User: The target is a bacterial type II toxin-antitoxin system RelE/ParE family toxin: MRPRHKYEVKIMPHATRSLKKLNRDRELLERIDREIQSLVENPRPQGCKKLRSSKHDNLYRLRVGDWRILYAIEDDKLIVLILEVVRRDSAYIDI

The starting binder is a nanobody, numbered sequentially: QVQLQESGGGLVQAGGSLRLSCTASGRTFSIRTMGWFRQAPGKEREFVATVRTSDGSTDYADSVKGRFTISRDNAKNTVYLQMNSLKPEDTAVYYCAASLFNVGAYPESWFYWGQGTQVTVSS

Folding the sequences together gives this model.
Amino acid sequence: MRPRHKYEVKIMPHATRSLKKLNRDRELLERIDREIQSLVENPRPQGCKKLRSSKHDNLYRLRVGDWRILYAIEDDKLIVLILEVVRRDSAYIDI
Amino acid sequence: QVQLQESGGGLVQAGGSLRLSCTASGRTFSIRTMGWFRQAPGKEREFVATVRTSDGSTDYADSVKGRFTISRDNAKNTVYLQMNSLKPEDTAVYYCAASLFNVGAYPESWFYWGQGTQVTVSS
């Protein structure tokens, strides 16, 4: 069953710092923006992957080219939290 | 980098009007949202209004809805806040903000901030 509500997107401070460093790459920022905006309508799109964590059961990732968007879904609040944007080959991030 | 410069603050009597301006300069091609926040002494910075650069859509805090209007001049990378029917509780430092993404009321999602302009509404 797909959600019919729109989610609010919050970009958390660590992700804001990472994304600010990408301000020179217009095409990449536009692709990331489109992917983040798609989460407003559907926080679990095709191609998302639920991450395994002993601490949290609401963590997901999306791929954007060589990059990954790490995010959390709070369905009870209709909020998507953008936690980090990292290159695909980066070390595992333990949230 | 992006720099934001506010102007238009000042002292005004209750019931009056004031128009704030904010101009973005530098690497502005990626700005998707501009907006205004305010902070009164001893309080946290609070959301006032946003406008999207792509389609001009807007959003407002409930406390200012119907009294304040945000608008944008696409050619000048300038955002305006028209403040009507001002009340003493509108007294604050008003900050212009910009983000590389479509964002809402959460201040920490905003990438760039101006220095602030004081608005004082006397009774």

Model: Every structure and outcome here is a computed prediction, with no binding measurements behind it.

User: Is the binder improved by Phe101 to Lys, in CDR3?

Model: It appears not; predicted binding worsens sharply. Phe101 nestles among the target's Ile11, Leu19, Ile32, Asp33 and Ile36, whereas the lysine variant cannot be placed reliably. Burying a charge in this mostly hydrophobic pocket is probably costly.

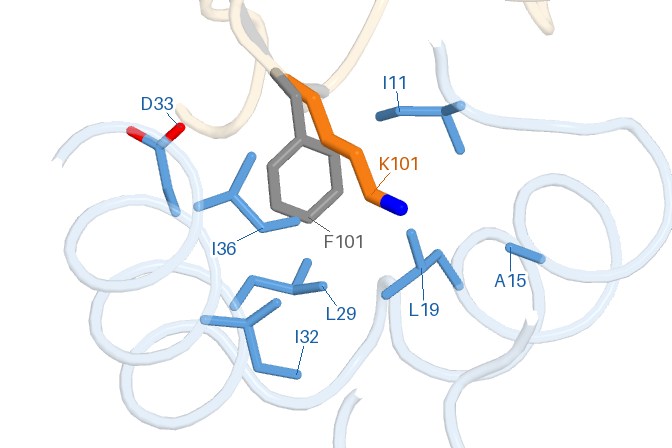
Phe101 to Lys on the earlier pose, with the old side chain gray, the new orange, and target residues including Ile11, Leu19 and Ile32 blue. The close-ups each come from a single predicted structure, whose polar contacts are dashed; some don't hold up in repeat predictions, and the text doesn't count them.

User: Does Tyr106 to Asp, in CDR3, bind less well than the working design?

Model: Yes, less well in the prediction. Tyrosine lies against the target's Lys10 and Met12. Aspartate forms a salt bridge with Lys10 but loses Met12, suggesting that a broad ring is worth more here than a charge pair.

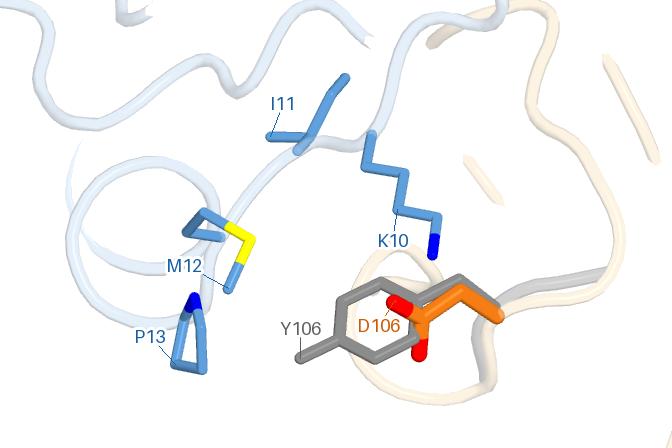
Tyr106 to Asp beside target Lys10 and Met12.

User: Up, down or flat: how does Asn102 to Leu, in CDR3, affect binding?

Model: Flat, as modelled. A backbone hydrogen bond to the target's Gln37 gives way to packing against it, and binder Arg32 loses its salt bridge with target Glu30. The changes may offset each other, and Asn102 stays.

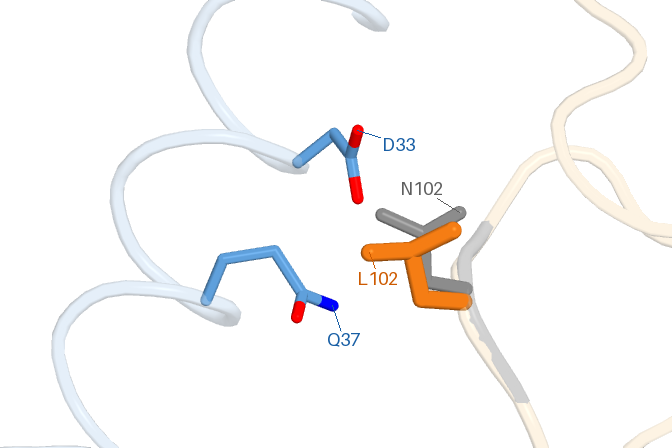
Asn102 to Leu beside target Asp33 and Gln37.

User: Does Phe111 to Thr, in CDR3, improve the binder?

Model: It appears not; predicted binding hardly changes, so Phe111 stays. The ring covers the target's Thr16, Leu19 and Lys20, and the backbone hydrogen-bonds to Lys20. Threonine keeps only packing on Lys20, so the other contacts seem dispensable here.

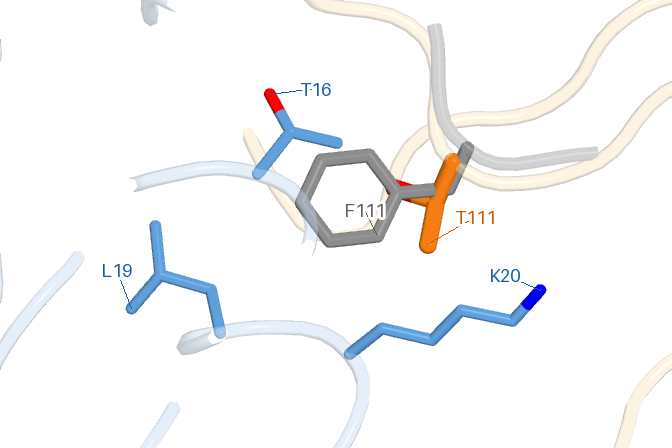
Phe111 to Thr beside target Thr16, Leu19 and Lys20.

User: Does Arg27 to Val, in CDR1, weaken binding?

Model: No, it is predicted to bind about as well. Both residues touch the target's Asn23 and Arg24, while binder Gln1 replaces Leu100 against Asn23. Removing a positive charge near Arg24 brings no evident benefit, so Arg27 remains.

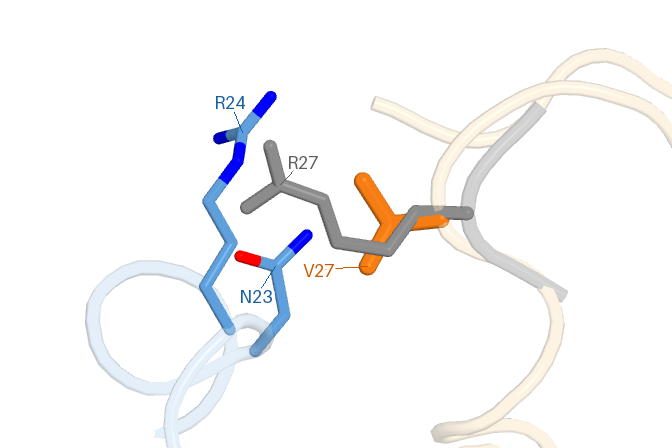
Arg27 to Val beside target Asn23 and Arg24.

User: Up, down or flat for Tyr106 to Phe together with Phe111 to His?

Model: Up, by prediction, and both edits enter the working design. Phe106 leaves the target's Met12 and lies along its strand at Glu8, Val9 and Lys10. His111 loses Leu19 and the backbone bond to Lys20, but its polar ring hydrogen-bonds to the Thr16 backbone. Binder Glu108 gains a salt bridge with target Lys10, while binder Ser30 loses its bond to Asn23. Neither edit can take the credit alone.

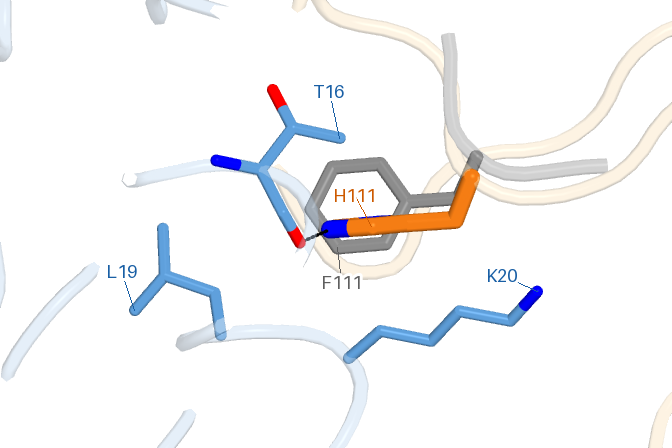
Phe111 to His beside target Thr16, Leu19 and Lys20.

User: Is the binder improved by Asn102 to Ala with Tyr112 to Thr, both in CDR3?

Model: It appears not; predicted binding falls steeply, and no dependable complex emerges. In the working design, Asn102 hydrogen-bonds to the target's Asp33 and Gln37, and Tyr112 rests on Lys20. Shrinking either side chain could be responsible.

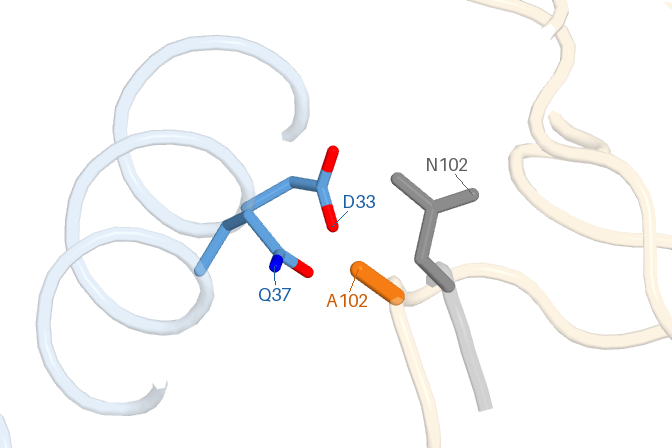
Asn102 to Ala beside target Asp33 and Gln37.

User: Does Leu100 to His, in CDR3, bind less well than the working design?

Model: No, it is predicted to bind better, and His100 is kept. Both residues contact the target's Asn23 and Leu29. Binder His111 gains Leu19, while Arg27 leaves Asn23. A polar ring may suit this partly polar spot, though the contacts don't clearly explain the gain.

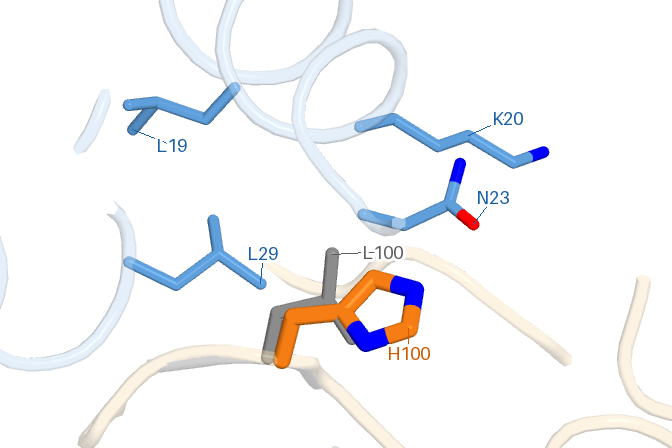
Leu100 to His beside target Asn23 and Leu29.

User: Up, down or flat for Phe106 to Asp with His111 to Phe?

Model: Far down, as computed. Asp106 gives up the target's Glu8, Val9 and Lys10 and only grazes Pro13. Phe111 retains the packing but loses the hydrogen bond to Thr16. The binder shifts, making some new contacts but separating its Phe101 from target Ile32. Aspartate's earlier result makes it a suspect, but both edits may contribute.

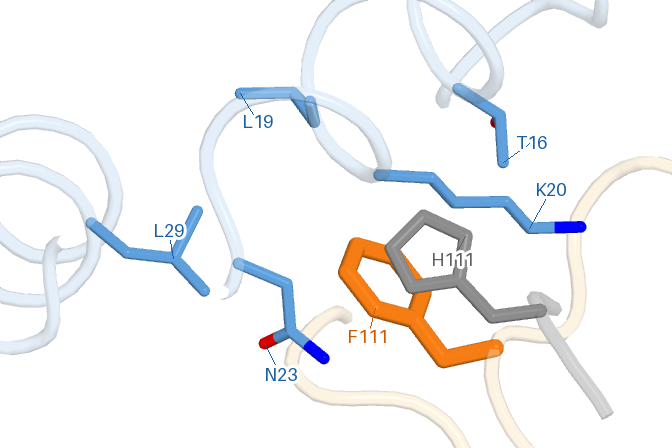
His111 to Phe beside target Thr16, Leu19 and Lys20.

User: Does Ser109 to Trp, in CDR3, improve the binder?

Model: It appears not; predicted binding is much worse. Serine sits against the target's Ile11 and hydrogen-bonds to its backbone. With tryptophan the binding arrangement is uncertain, probably because the bulky ring cannot fit so close to the strand.

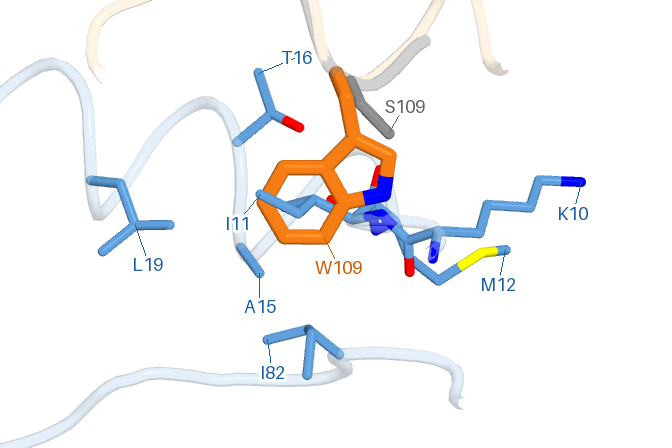
Ser109 to Trp on the earlier pose, near target Lys10, Ile11 and Met12.

User: Does Phe101 to Met weaken binding?

Model: No, it is predicted to bind better and joins the working design. Methionine keeps the target's Leu19, Ile32 and Asp33, trading Leu29 and Ile36 for Ile11. In CDR1, Phe29 reaches target Arg24, and Ser30 touches Arg26 and hydrogen-bonds to the Asn23 backbone. A flexible hydrophobic chain may let the binder settle more snugly.

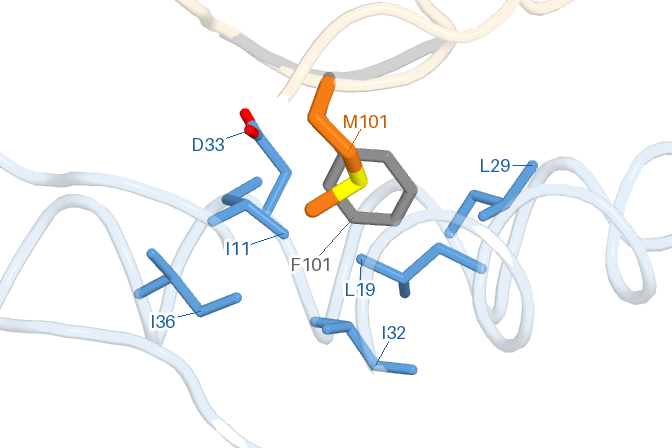
Phe101 to Met among target Ile11, Leu19, Ile32 and Asp33.

User: Up, down or flat for returning Phe106 to Tyr?

Model: Flat in the prediction, so Phe106 stays. Tyrosine exchanges the target's Glu8, Val9 and Ile79 for Met12 and keeps Lys10, while binder Glu108 loses its salt bridge. Either ring seems adequate, hinting that His111 mattered more in the earlier paired gain, although the design has changed since.

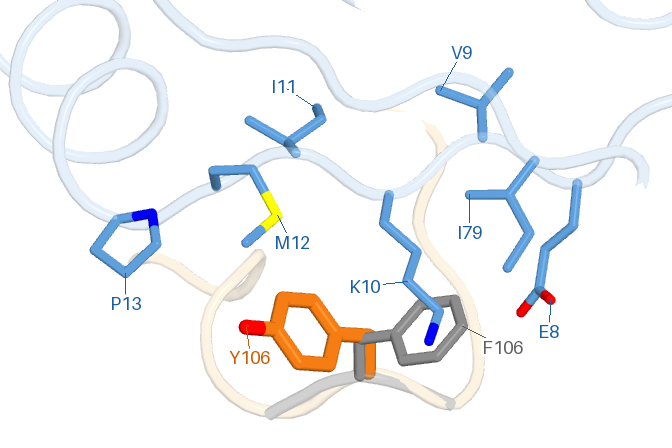
Phe106 to Tyr beside target Glu8, Lys10, Met12 and Ile79.

User: Is the binder improved by Arg52 to Asn, in CDR2?

Model: It appears not; predicted binding is essentially unchanged, and Arg52 stays. Neither residue touches the target consistently, which probably explains this, though binder Arg32 loses some packing on target Glu30 and Asp33.

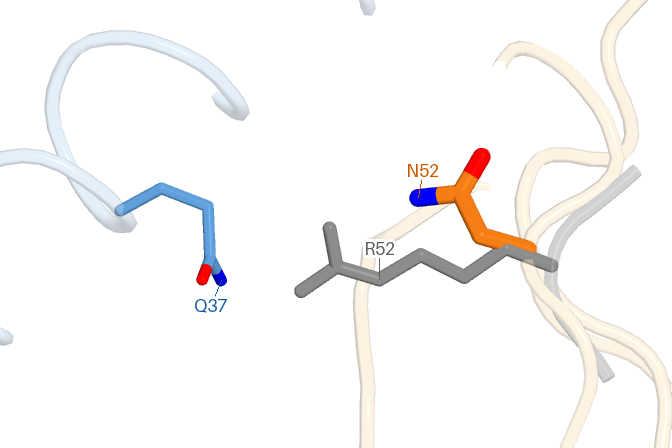
Arg52 to Asn, shown with target Gln37.

User: Does Phe106 to Pro bind less well than the working design?

Model: Yes, far less well by prediction. The packing on the target's Glu8, Val9, Lys10 and Ile79 disappears with no lasting replacement. Binder Glu108 and Ser30 also lose their bonds to Lys10 and Asn23. Proline lacks the aromatic surface and may distort the loop.

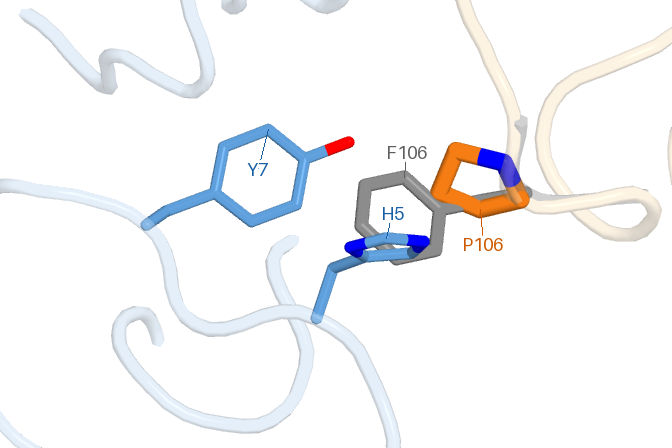
Phe106 to Pro, with the old binder laid onto the new pose, shown with target His5 and Tyr7.

User: Up, down or flat for Ser109 to Tyr?

Model: Sharply down, as modelled. Serine's close hydrogen bond to the target's Ile11 backbone is given up, and no trustworthy placement results. Tyrosine also has a hydroxyl, but carries it on a ring that is probably too large.

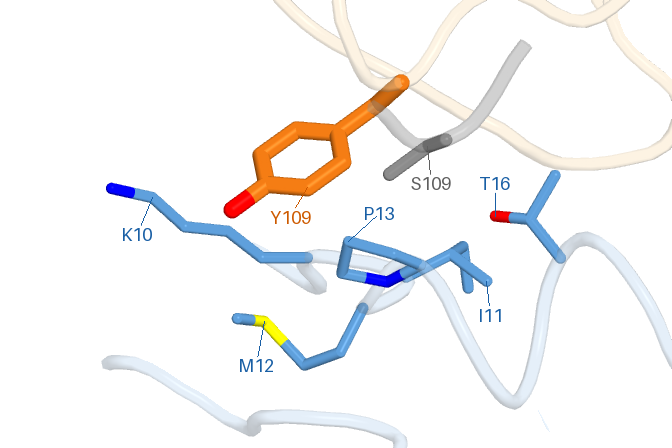
Ser109 to Tyr near target Lys10, Ile11 and Met12.

User: Does Met101 to Tyr improve the binder?

Model: It appears not; predicted binding drops heavily. Methionine fits among the target's Ile11, Leu19, Ile32 and Asp33, but the tyrosine variant has no convincing fit. Since phenylalanine is accommodated, the added hydroxyl is the likely problem, bringing length and polarity into a greasy pocket.

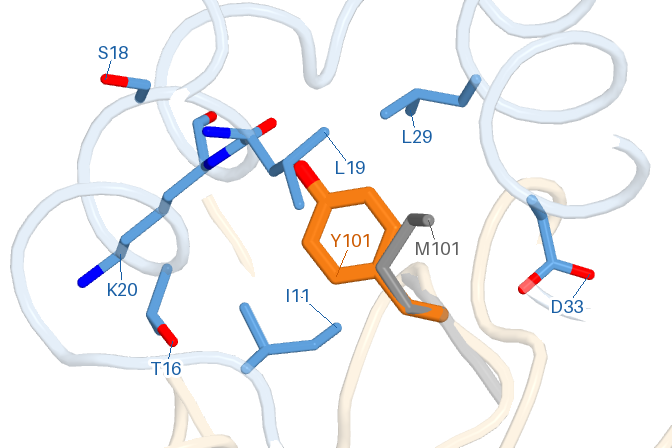
Met101 to Tyr on the earlier pose, near target Ile11, Leu19 and Asp33.

User: Does Ser30 to Pro, in CDR1, with Ser109 to Glu weaken binding?

Model: Yes, greatly in the prediction, leaving the binder's position unresolved. Ser30 and Ser109 hydrogen-bond to the target's backbone at Asn23 and Ile11, respectively. Proline cannot donate such a bond, and glutamate may crowd the strand as the other large replacements seem to. Their effects cannot be separated.

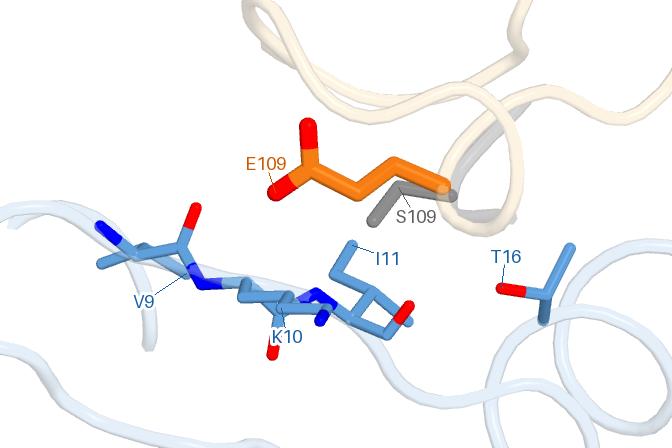
Ser109 to Glu on the earlier pose, near target Lys10, Ile11 and Thr16.

User: Which design is best overall?

Model: It combines Leu100 to His, Phe101 to Met, Tyr106 to Phe and Phe111 to His. It is predicted to bind far better than the start, with a confidently modelled interface.

Its sequence is: QVQLQESGGGLVQAGGSLRLSCTASGRTFSIRTMGWFRQAPGKEREFVATVRTSDGSTDYADSVKGRFTISRDNAKNTVYLQMNSLKPEDTAVYYCAASHMNVGAFPESWHYWGQGTQVTVSS

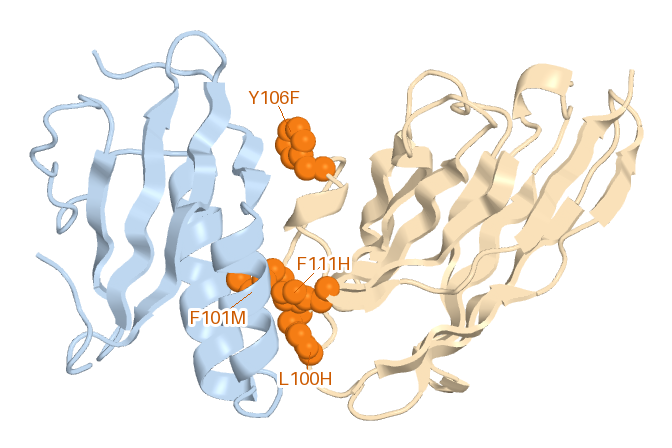
The final complex, with the target pale blue, the binder pale orange and the changed side chains as orange spheres.

User: What does this target want from a binder?

Model: The predictions favor an interface carried mainly by CDR3. Binder position 101 needs a hydrophobic side chain, preferably methionine, for the pocket around the target's Ile11, Leu19 and Ile32. Position 109 favors a small serine bonded to the Ile11 backbone, and 106 an aromatic ring beside Lys10. Histidine suits 100, against target Asn23 and Leu29, and probably 111, near Thr16. Binder positions 27 and 52 tolerate the edits tried, while Ser30, Asn102 and Tyr112 are sensibly retained, though their individual importance is unproven.

The predictions argue against lysine or tyrosine at 101, bulk at 109, and aspartate or proline at 106, even where the edit offers a new salt bridge.